# Mutating a minibinder against carbon monoxide dehydrogenase

The target, carbon monoxide dehydrogenase (possibly just one domain): MWTLLQDIPKVATCIPNAEITEVVDPATYRAKVAVKVGPVSVSYKATIRVERMDDAEHVAAFGVQGDETRGRGGVRAKVTSQAFAEGDCTRVDLNADAQISGIIASVGGRLIESVAKKTIAEFAANLTKLLT

The starting 69-residue minibinder: PPPSSSSAVLVLALNILAIYFSILMGGSFSVRTEIPDDAKGIAATLEEFADQILRQWRRRRRREEEEEQ

Predicted complex (target, then binder):
Amino acid sequence: MWTLLQDIPKVATCIPNAEITEVVDPATYRAKVAVKVGPVSVSYKATIRVERMDDAEHVAAFGVQGDETRGRGGVRAKVTSQAFAEGDCTRVDLNADAQISGIIASVGGRLIESVAKKTIAEFAANLTKLLT
Amino acid sequence: PPPSSSSAVLVLALNILAIYFSILMGGSFSVRTEIPDDAKGIAATLEEFADQILRQWRRRRRREEEEEQ
């Protein structure tokens, strides 16, 4: 359990516009997320809480609460997952529920998709380097 | 302490990526992903994961636009 928690900052660093700014305790992290979507740039300061990390049930749950740095919006989210062994594979079932407000909520969908696809490519490249 | 396995780090990576998408897009999504135990195809796994999220997000936005008309 604790070994995996030590990996949270390392994996978060693989996201190109995110940074863990503080490890408050082993289950509480502060992060900064900066996103440019077309002409709009937003920066969030978020607190990420590990609400559950159960090695026996292979369950993880995270609570997220963040605010845009100029006070123009916020985010609240919960992310949960469970892993199952399936022969040569691990199946992961993940659920998320998030509410966002403010400037980023009004950004167009095509711009959001572009940012997401670019981030996935960079995250995958960085994660591959971390694991090899 | 021993390092976490590659599969465990990949499961963590999916959760962290989901947190990022939650901040970026909002809304609710449910995703099922299979991770090979040898950790081959990391990029393909993450892309398929993200495609599921983007498809659900696009469907939600399209429905909301139709209701506004």
């Amino acid at each position: 359990m604790w070994t995996l928690l030590q990996d949270i900052p390392k994996v978060a660093t693989c996201i190109p516009n995110a940074e863990i700014t503080e490890v408050v305790d082993p289950a509480t992290y502060r992060a900064k997320v900066a996103v440019k979507v077309g002409p709009v740039s937003v920066s969030y300061k978020a607190t990420i809480r590990v609400e559950r990390m159960d090695d026996a049930e292979h369950v993880a749950a995270f609570g997220v609460q963040g605010d845009e740095t100029r006070g123009r919006g916020g985010v609240r989210a919960k992310v949960t997952s469970q892993a199952f062994a399936e022969g040569d594979c691990t199946r992961v079932d993940l659920n998320a529920d998030a509410q966002i407000s403010g400037i980023i909520a009004s950004v167009g969908g095509r711009l959001i998709e572009s940012v997401a696809k670019k981030t996935i490519a960079e995250f995958a490249a960085n994660l591959t380097k971390l694991l090899t | 302490p021993p390092p976490s396995s590659s599969s465990a780090v990949l499961v963590l990576a999916l959760n962290i990526l989901a947190i990022y998408f939650s901040i970026l897009m909002g809304g609710s999504f449910s995703v099922r992903t299979e991770i090979p135990d040898d950790a081959k195809g990391i990029a393909a796994t993450l892309e398929e994961f993200a495609d599921q999220i983007l498809r659900q997000w696009r469907r939600r936005r399209r429905r909301e636009e139709e209701e506004e008309q």

The site is a largely hydrophobic cleft between the target's β-sheet and its helices. The binder's first helix lies in this cleft, its strand pairs with the target's Thr90 to Ala98, and its second helix rests against the target's C-terminal helix. All structures and binding effects here are computed predictions, not measurements.

## Trial 1: L10T

Leu10, in the binder's first helix, leans on target Leu131. With threonine, the modelled interaction is essentially unchanged, and the mutation is dropped. The shorter side chain only grazes Leu131, but binder Ile42 now reaches that residue and may compensate.

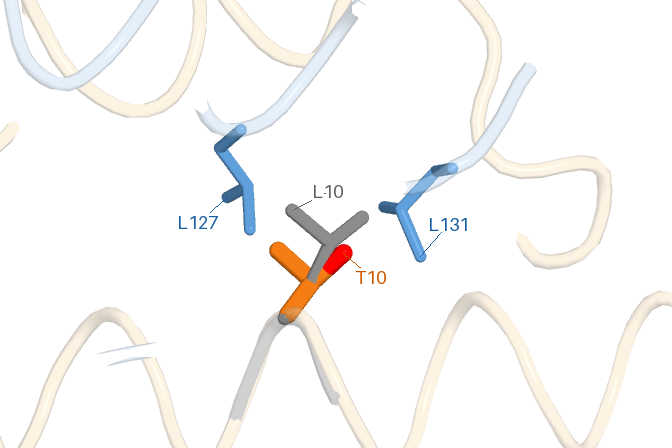
L10T near target Leu127 and Leu131, with the old side chain gray, the new one orange and target residues blue. The close-ups each come from a single predicted structure, whose polar contacts are dashed; only those that persist from model to model count as bonds in the text.

## Trial 2: P2R + A13D + I19L + E34P

Binder Pro2 has no steady contact, Ala13 meets target Phe123 and Leu127, Ile19 meets target Phe62, Val64 and Val79, and Glu34 lies near target Glu86. The modelled interaction weakens. Leu19 keeps the same partners, while Asp13 puts a charge among hydrophobic side chains. That is a plausible cost, as is proline in the strand.

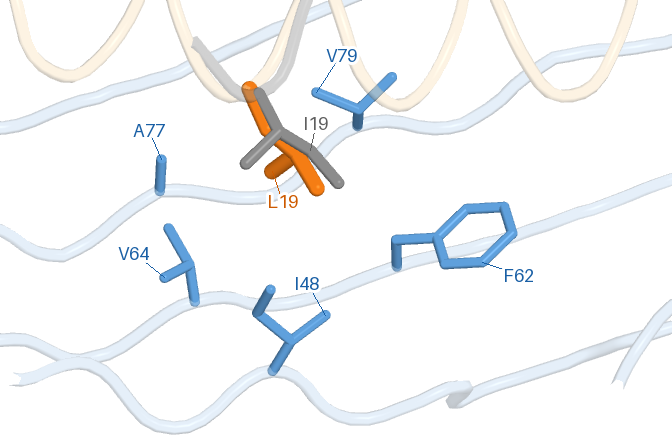
I19L among target Phe62, Val64 and Val79.

## Trial 3: D37E

Asp37, in the loop after the binder's strand, hydrogen bonds to target Asp88 and Thr90. Glutamate makes no real difference to the modelled interaction and is not kept. Both bonds disappear, which suggests they are dispensable.

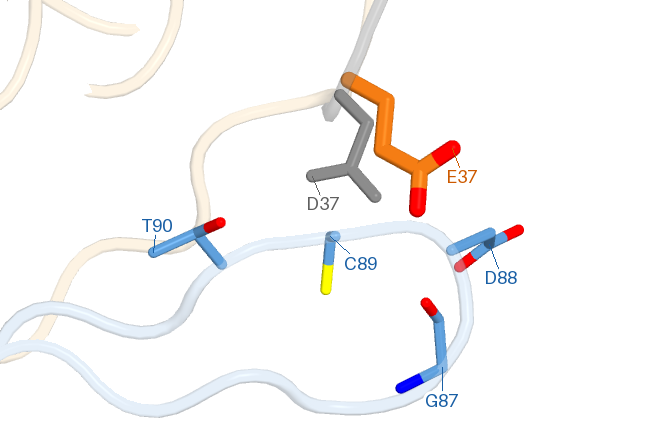
D37E beside target Asp88, Cys89 and Thr90.

## Trial 4: F21L

Phe21, in the binder's first helix, covers target Ala116 and Ile120. The modelled interaction holds steady, so phenylalanine stays. Leucine loses Ala116 but retains Ile120, and the ring appears optional.

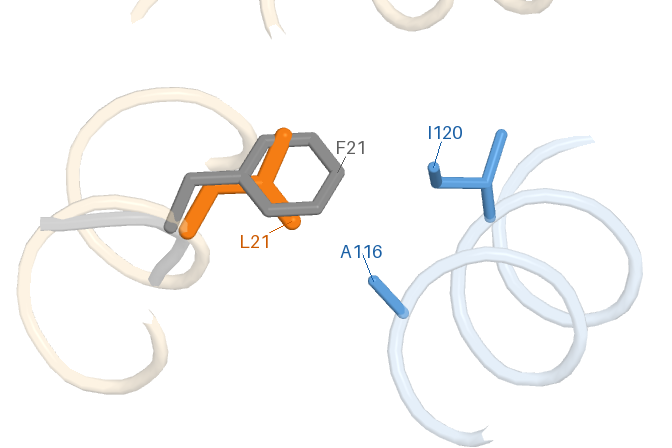
F21L facing target Ala116 and Ile120.

## Trial 5: F21M

Methionine now replaces the same ring over target Ala116 and Ile120. Again the modelled interaction is level with the best design so far, which stands. Met21 also retains only Ile120, so several hydrophobic shapes seem to serve.

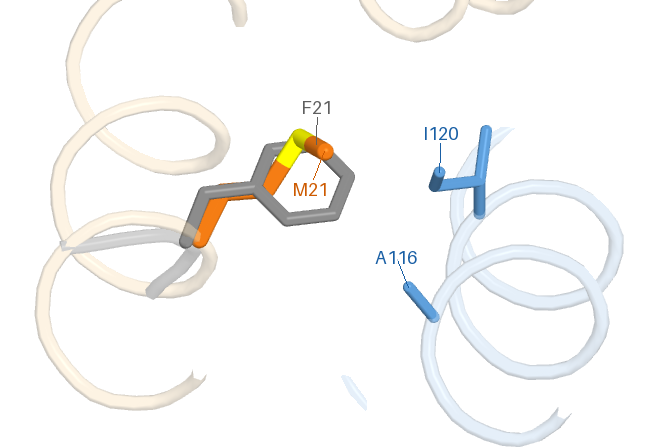
F21M next to target Ala116 and Ile120.

## Trial 6: L10A + F29I + A50E + L54D

Binder Leu10 touches target Leu131, and Phe29 on the strand covers target Leu94 and Ala96. In the binder's second helix, Ala50 and Leu54 meet target Ile120 and Lys117, respectively. Together, the mutations give a weaker modelled interaction. Ala10 and Asp54 have no steady partners, Ile29 loses Leu94, and Glu50 brings charge against Ile120. The accumulated loss of hydrophobic contact may be responsible.

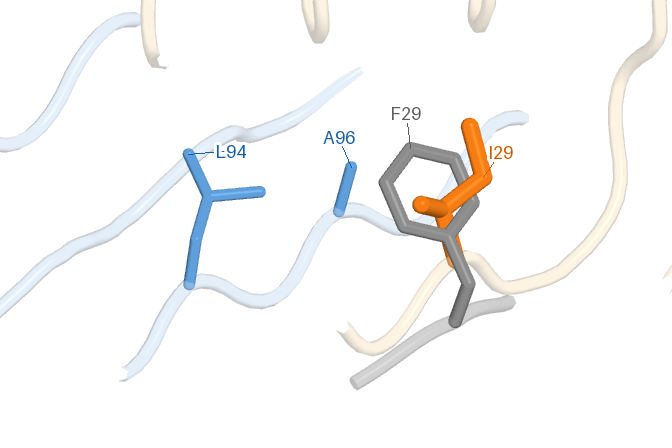
F29I over target Leu94 and Ala96.

## Trial 7: A13Y

Binder Ala13 points into the cleft at target Phe123 and Leu127. Tyrosine makes the modelled interaction weaker. It adds target Val11, but binder Val9 and Leu10 lose target Leu131, and binder Ile16 loses target Ile8. The ring probably nudges the helix out of place. Taken with the aspartate result, this suggests a spot for something small and nonpolar.

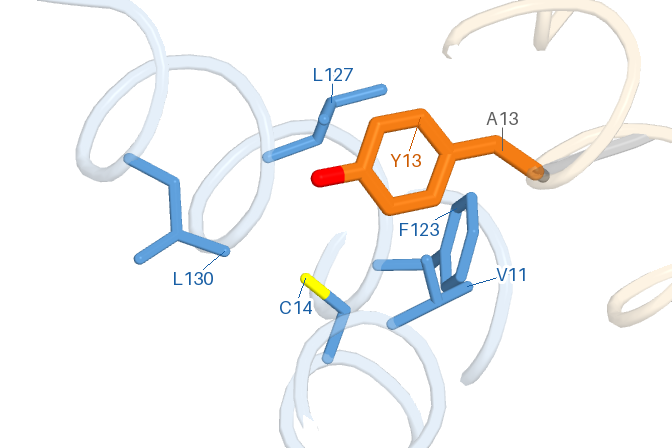
A13Y among target Val11, Phe123 and Leu127.

## Trial 8: P1S

Pro1, at the binder's N-terminus, has no steady target contact. The modelled interaction gets stronger, making this the best design so far, and Ser1 is carried forward. Serine merely brushes target Gln6 and Lys10, while binder Ile42 picks up target Leu131. That contact also appeared in neutral trials, so the contacts do not explain the gain.

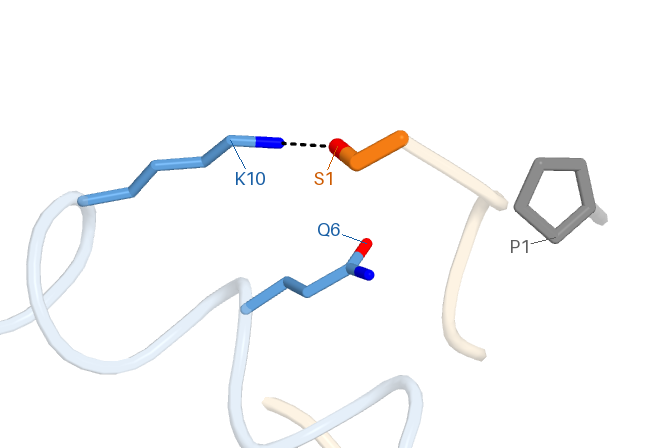
P1S near target Gln6 and Lys10, with the old binder laid onto the new pose.

## Trial 9: N15I + R32A + W57A + R58Y

Binder Asn15 hydrogen bonds to target Ser81. Binder Arg32 and Arg58 form salt bridges with target Asp93 and Glu113, respectively, and Trp57 covers target Gly109, Ile112 and Glu113. This set weakens the modelled interaction. The hydrogen bond and both bridges vanish, and Ala57 has no steady partner. Any of these losses could contribute.

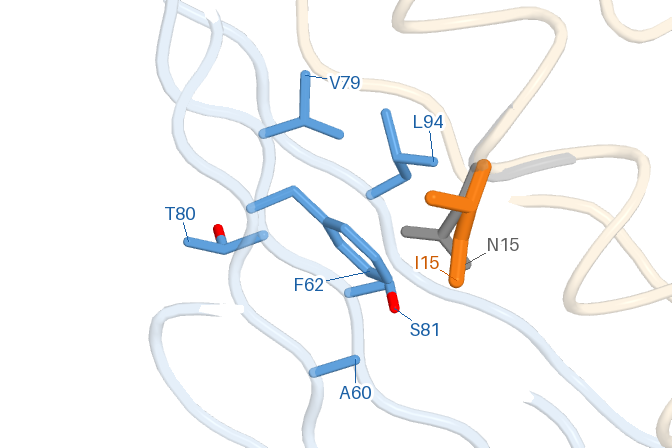
N15I beside target Phe62 and Ser81.

## Trial 10: I23W + E47H + L54G + R61Y

Binder Ile23 nestles against target Tyr44, Val64 and Val75, and Leu54 meets target Lys117. Binder Glu47 and Arg61 only skim the target near Ile120 and Gly109. The modelled interaction becomes far weaker. His47 and Tyr61 make closer contact, but Gly54 has no steady partner and may destabilize its helix. Trp23 may crowd its pocket, since neighboring binder Leu24 loses target Ile112 and Ala116.

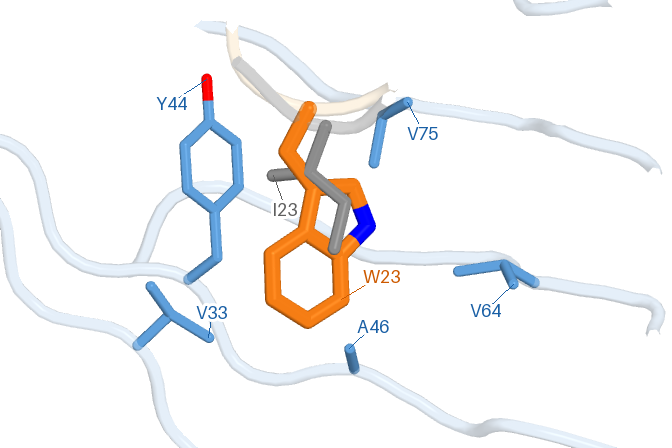
I23W among target Val33, Tyr44, Val64 and Val75.

## Trial 11: A18M + G27V + D37N + E47F

Binder Ala18 faces target Val79 and Leu94, Gly27 bonds to target Ala98's backbone, Asp37 bonds to target Asp88 and Thr90, and Glu47 skims target Ile120. Little changes in the modelled interaction, and the set is left behind. Met18 and Phe47 widen their contacts, and Asn37 adds hydrogen bonds to the target's backbone at Gly87, Asp88 and Thr90. Val27 loses its backbone bond, so gains and losses may cancel.

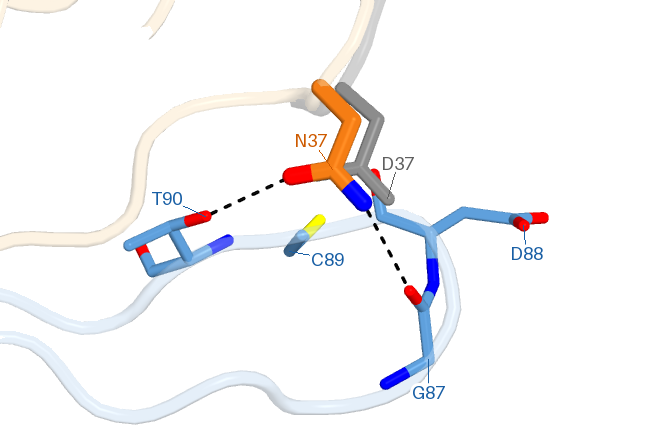
D37N alongside target Gly87, Asp88 and Thr90.

## Trial 12: S1Q + V9I + I16V + M25W

Binder Ser1 brushes target Gln6 and Lys10. Along the first helix, Val9 touches target Leu131, Ile16 touches target Ile8 and Val11, and Met25 touches target Ile112. A weaker modelled interaction follows. Ile9 keeps its partner, Val16 trades Ile8 for target Ile15, and Trp25 reaches target Ala116 while binder Leu24 loses both Ile112 and Ala116. Crowding there, or giving up Ser1, could be the cost.

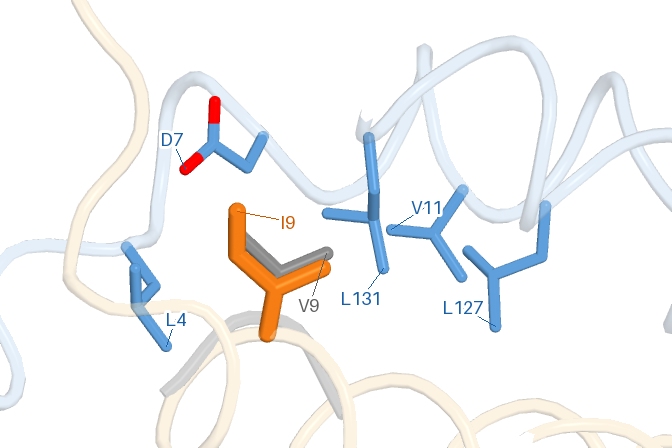
V9I near target Leu127 and Leu131.

## Trial 13: N15T + S30Q + R32H + T33Y

Binder Asn15 hydrogen bonds to target Ser81. On the binder's strand, Ser30, Arg32 and Thr33 engage target Asn95, Asp93 and Val92, respectively. The modelled interaction turns out much weaker. Yet all four partners remain, with His32 replacing the salt bridge by a hydrogen bond. Binder Leu10 and Leu14 lose target Leu131 and Val92, hinting at a shifted helix, but the contacts hardly explain so large a drop.

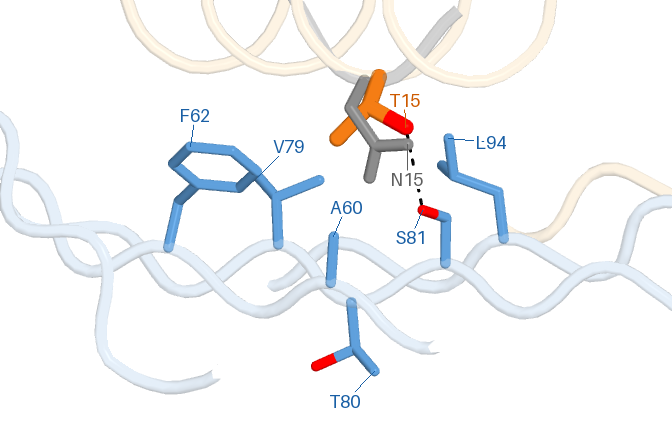
N15T close to target Phe62 and Ser81.

## Trial 14: V9Y + G26M + L46Y + R58N

Binder Val9 touches target Leu131, Gly26 grazes target Ala98 and Ile100, Leu46 meets target Phe123 and Ala124, and Arg58 pairs with target Glu113. The modelled interaction stays about the same, and nothing is adopted. Tyr9 spreads onto target Leu4, Asp7 and Val11, Met26 reaches target Ile112, and Tyr46 trades Ala124 for target Leu127. Asn58 hydrogen bonds to Glu113, so that salt bridge seems replaceable, at least in this combination.

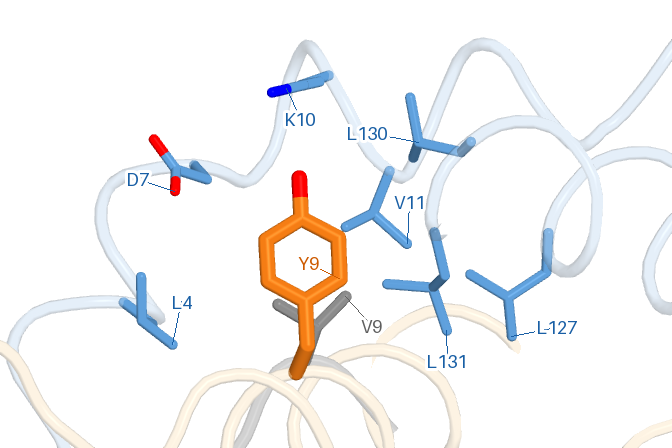
V9Y among target Leu4, Asp7, Val11 and Leu131.

## Trial 15: I23F

Binder Ile23 occupies the pocket of target Tyr44, Val64 and Val75. Phenylalanine leaves the modelled interaction much as it was, so isoleucine stays. The ring adds target Val33, Ala46 and Gly66, while binder Tyr20 loses its hydrogen bond to target Thr119. The pocket apparently accepts this ring without rewarding it.

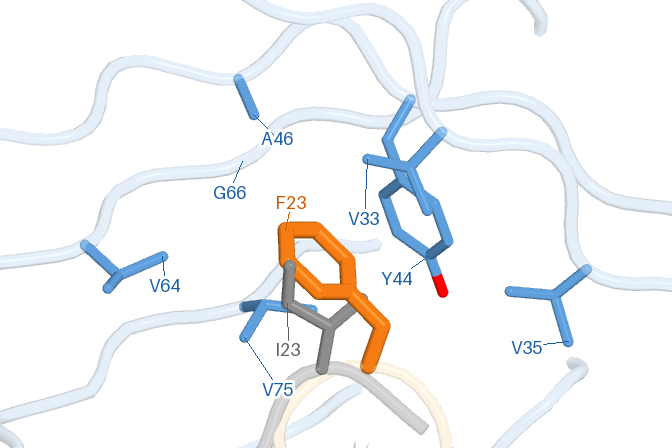
I23F surrounded by target Val33, Tyr44, Ala46, Val64 and Val75.

## Trial 16: S7V + R32T + D37N + W57F

Binder Ser7 has no steady contact, and Arg32 pairs with target Asp93 while lying near the like-charged target Arg91. Binder Asp37 bonds to target Asp88 and Thr90, and Trp57 covers target Gly109, Ile112 and Glu113. The modelled interaction strengthens, and all four mutations are kept.

Val7 gains contact with Thr90, and Phe57 retains tryptophan's partners. Thr32 hydrogen bonds to Asp93 without repelling Arg91, though charge removal cannot be the whole story, as alanine and histidine here came in weaker sets. Asn37 again adds bonds to the target's backbone, but it did so in a neutral trial too. No single mutation can claim the gain.

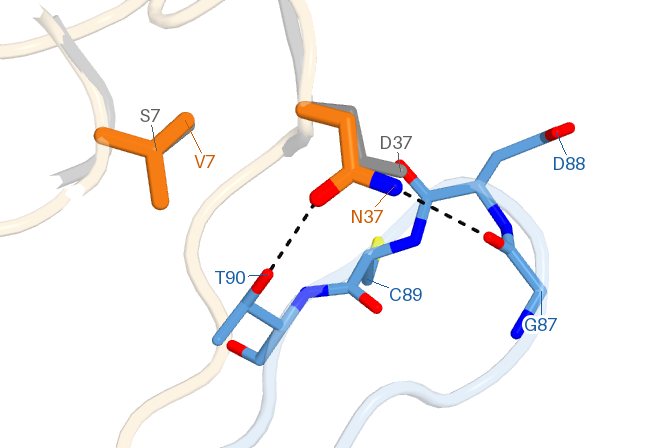
D37N and S7V near target Gly87, Asp88, Cys89 and Thr90.

## What the target wants

The best design overall carries P1S + S7V + R32T + D37N + W57F, and its modelled interaction is far stronger than the starting design's.

Its sequence: SPPSSSVAVLVLALNILAIYFSILMGGSFSVTTEIPNDAKGIAATLEEFADQILRQFRRRRRREEEEEQ

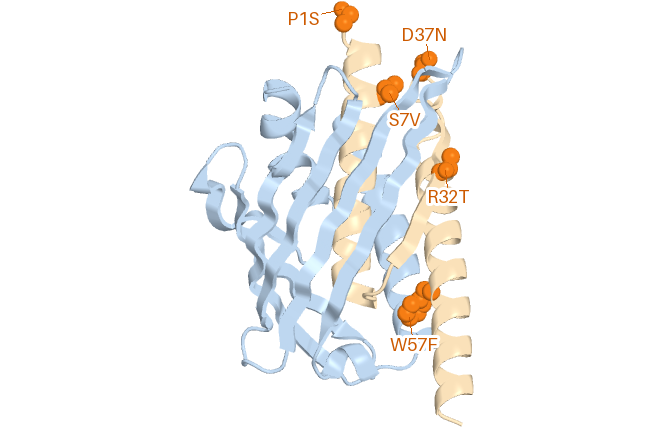
The final complex, with the target pale blue, the binder pale orange and side chains that differ from the start as orange spheres.

The predictions favor a hydrophobic helix filling the cleft, with binder Leu12, Ile16, Leu17, Ile19, Tyr20 and Leu24 supplying much of the contact. Binder position 13 does best small and nonpolar, while 21 and 23 accept several hydrophobic shapes.

Along the target's sheet, the favored design keeps its backbone pairing and sets neutral polar side chains at binder positions 15, 32 and 37, facing target Ser81, Asp93 and the Gly87 to Thr90 turn. Its second helix holds Leu54 and an aromatic residue at 57 near target Glu113. It also has Ser1 and Val7, though these preferences are poorly explained or untested alone.

The clearest thing to avoid is bulk at binder position 13. Combined mutations also caution against charge against hydrophobic surface, tryptophan at 23 or 25, and stripping the side chains from 54 and 57. Extra contacts alone do not reliably strengthen the modelled interaction.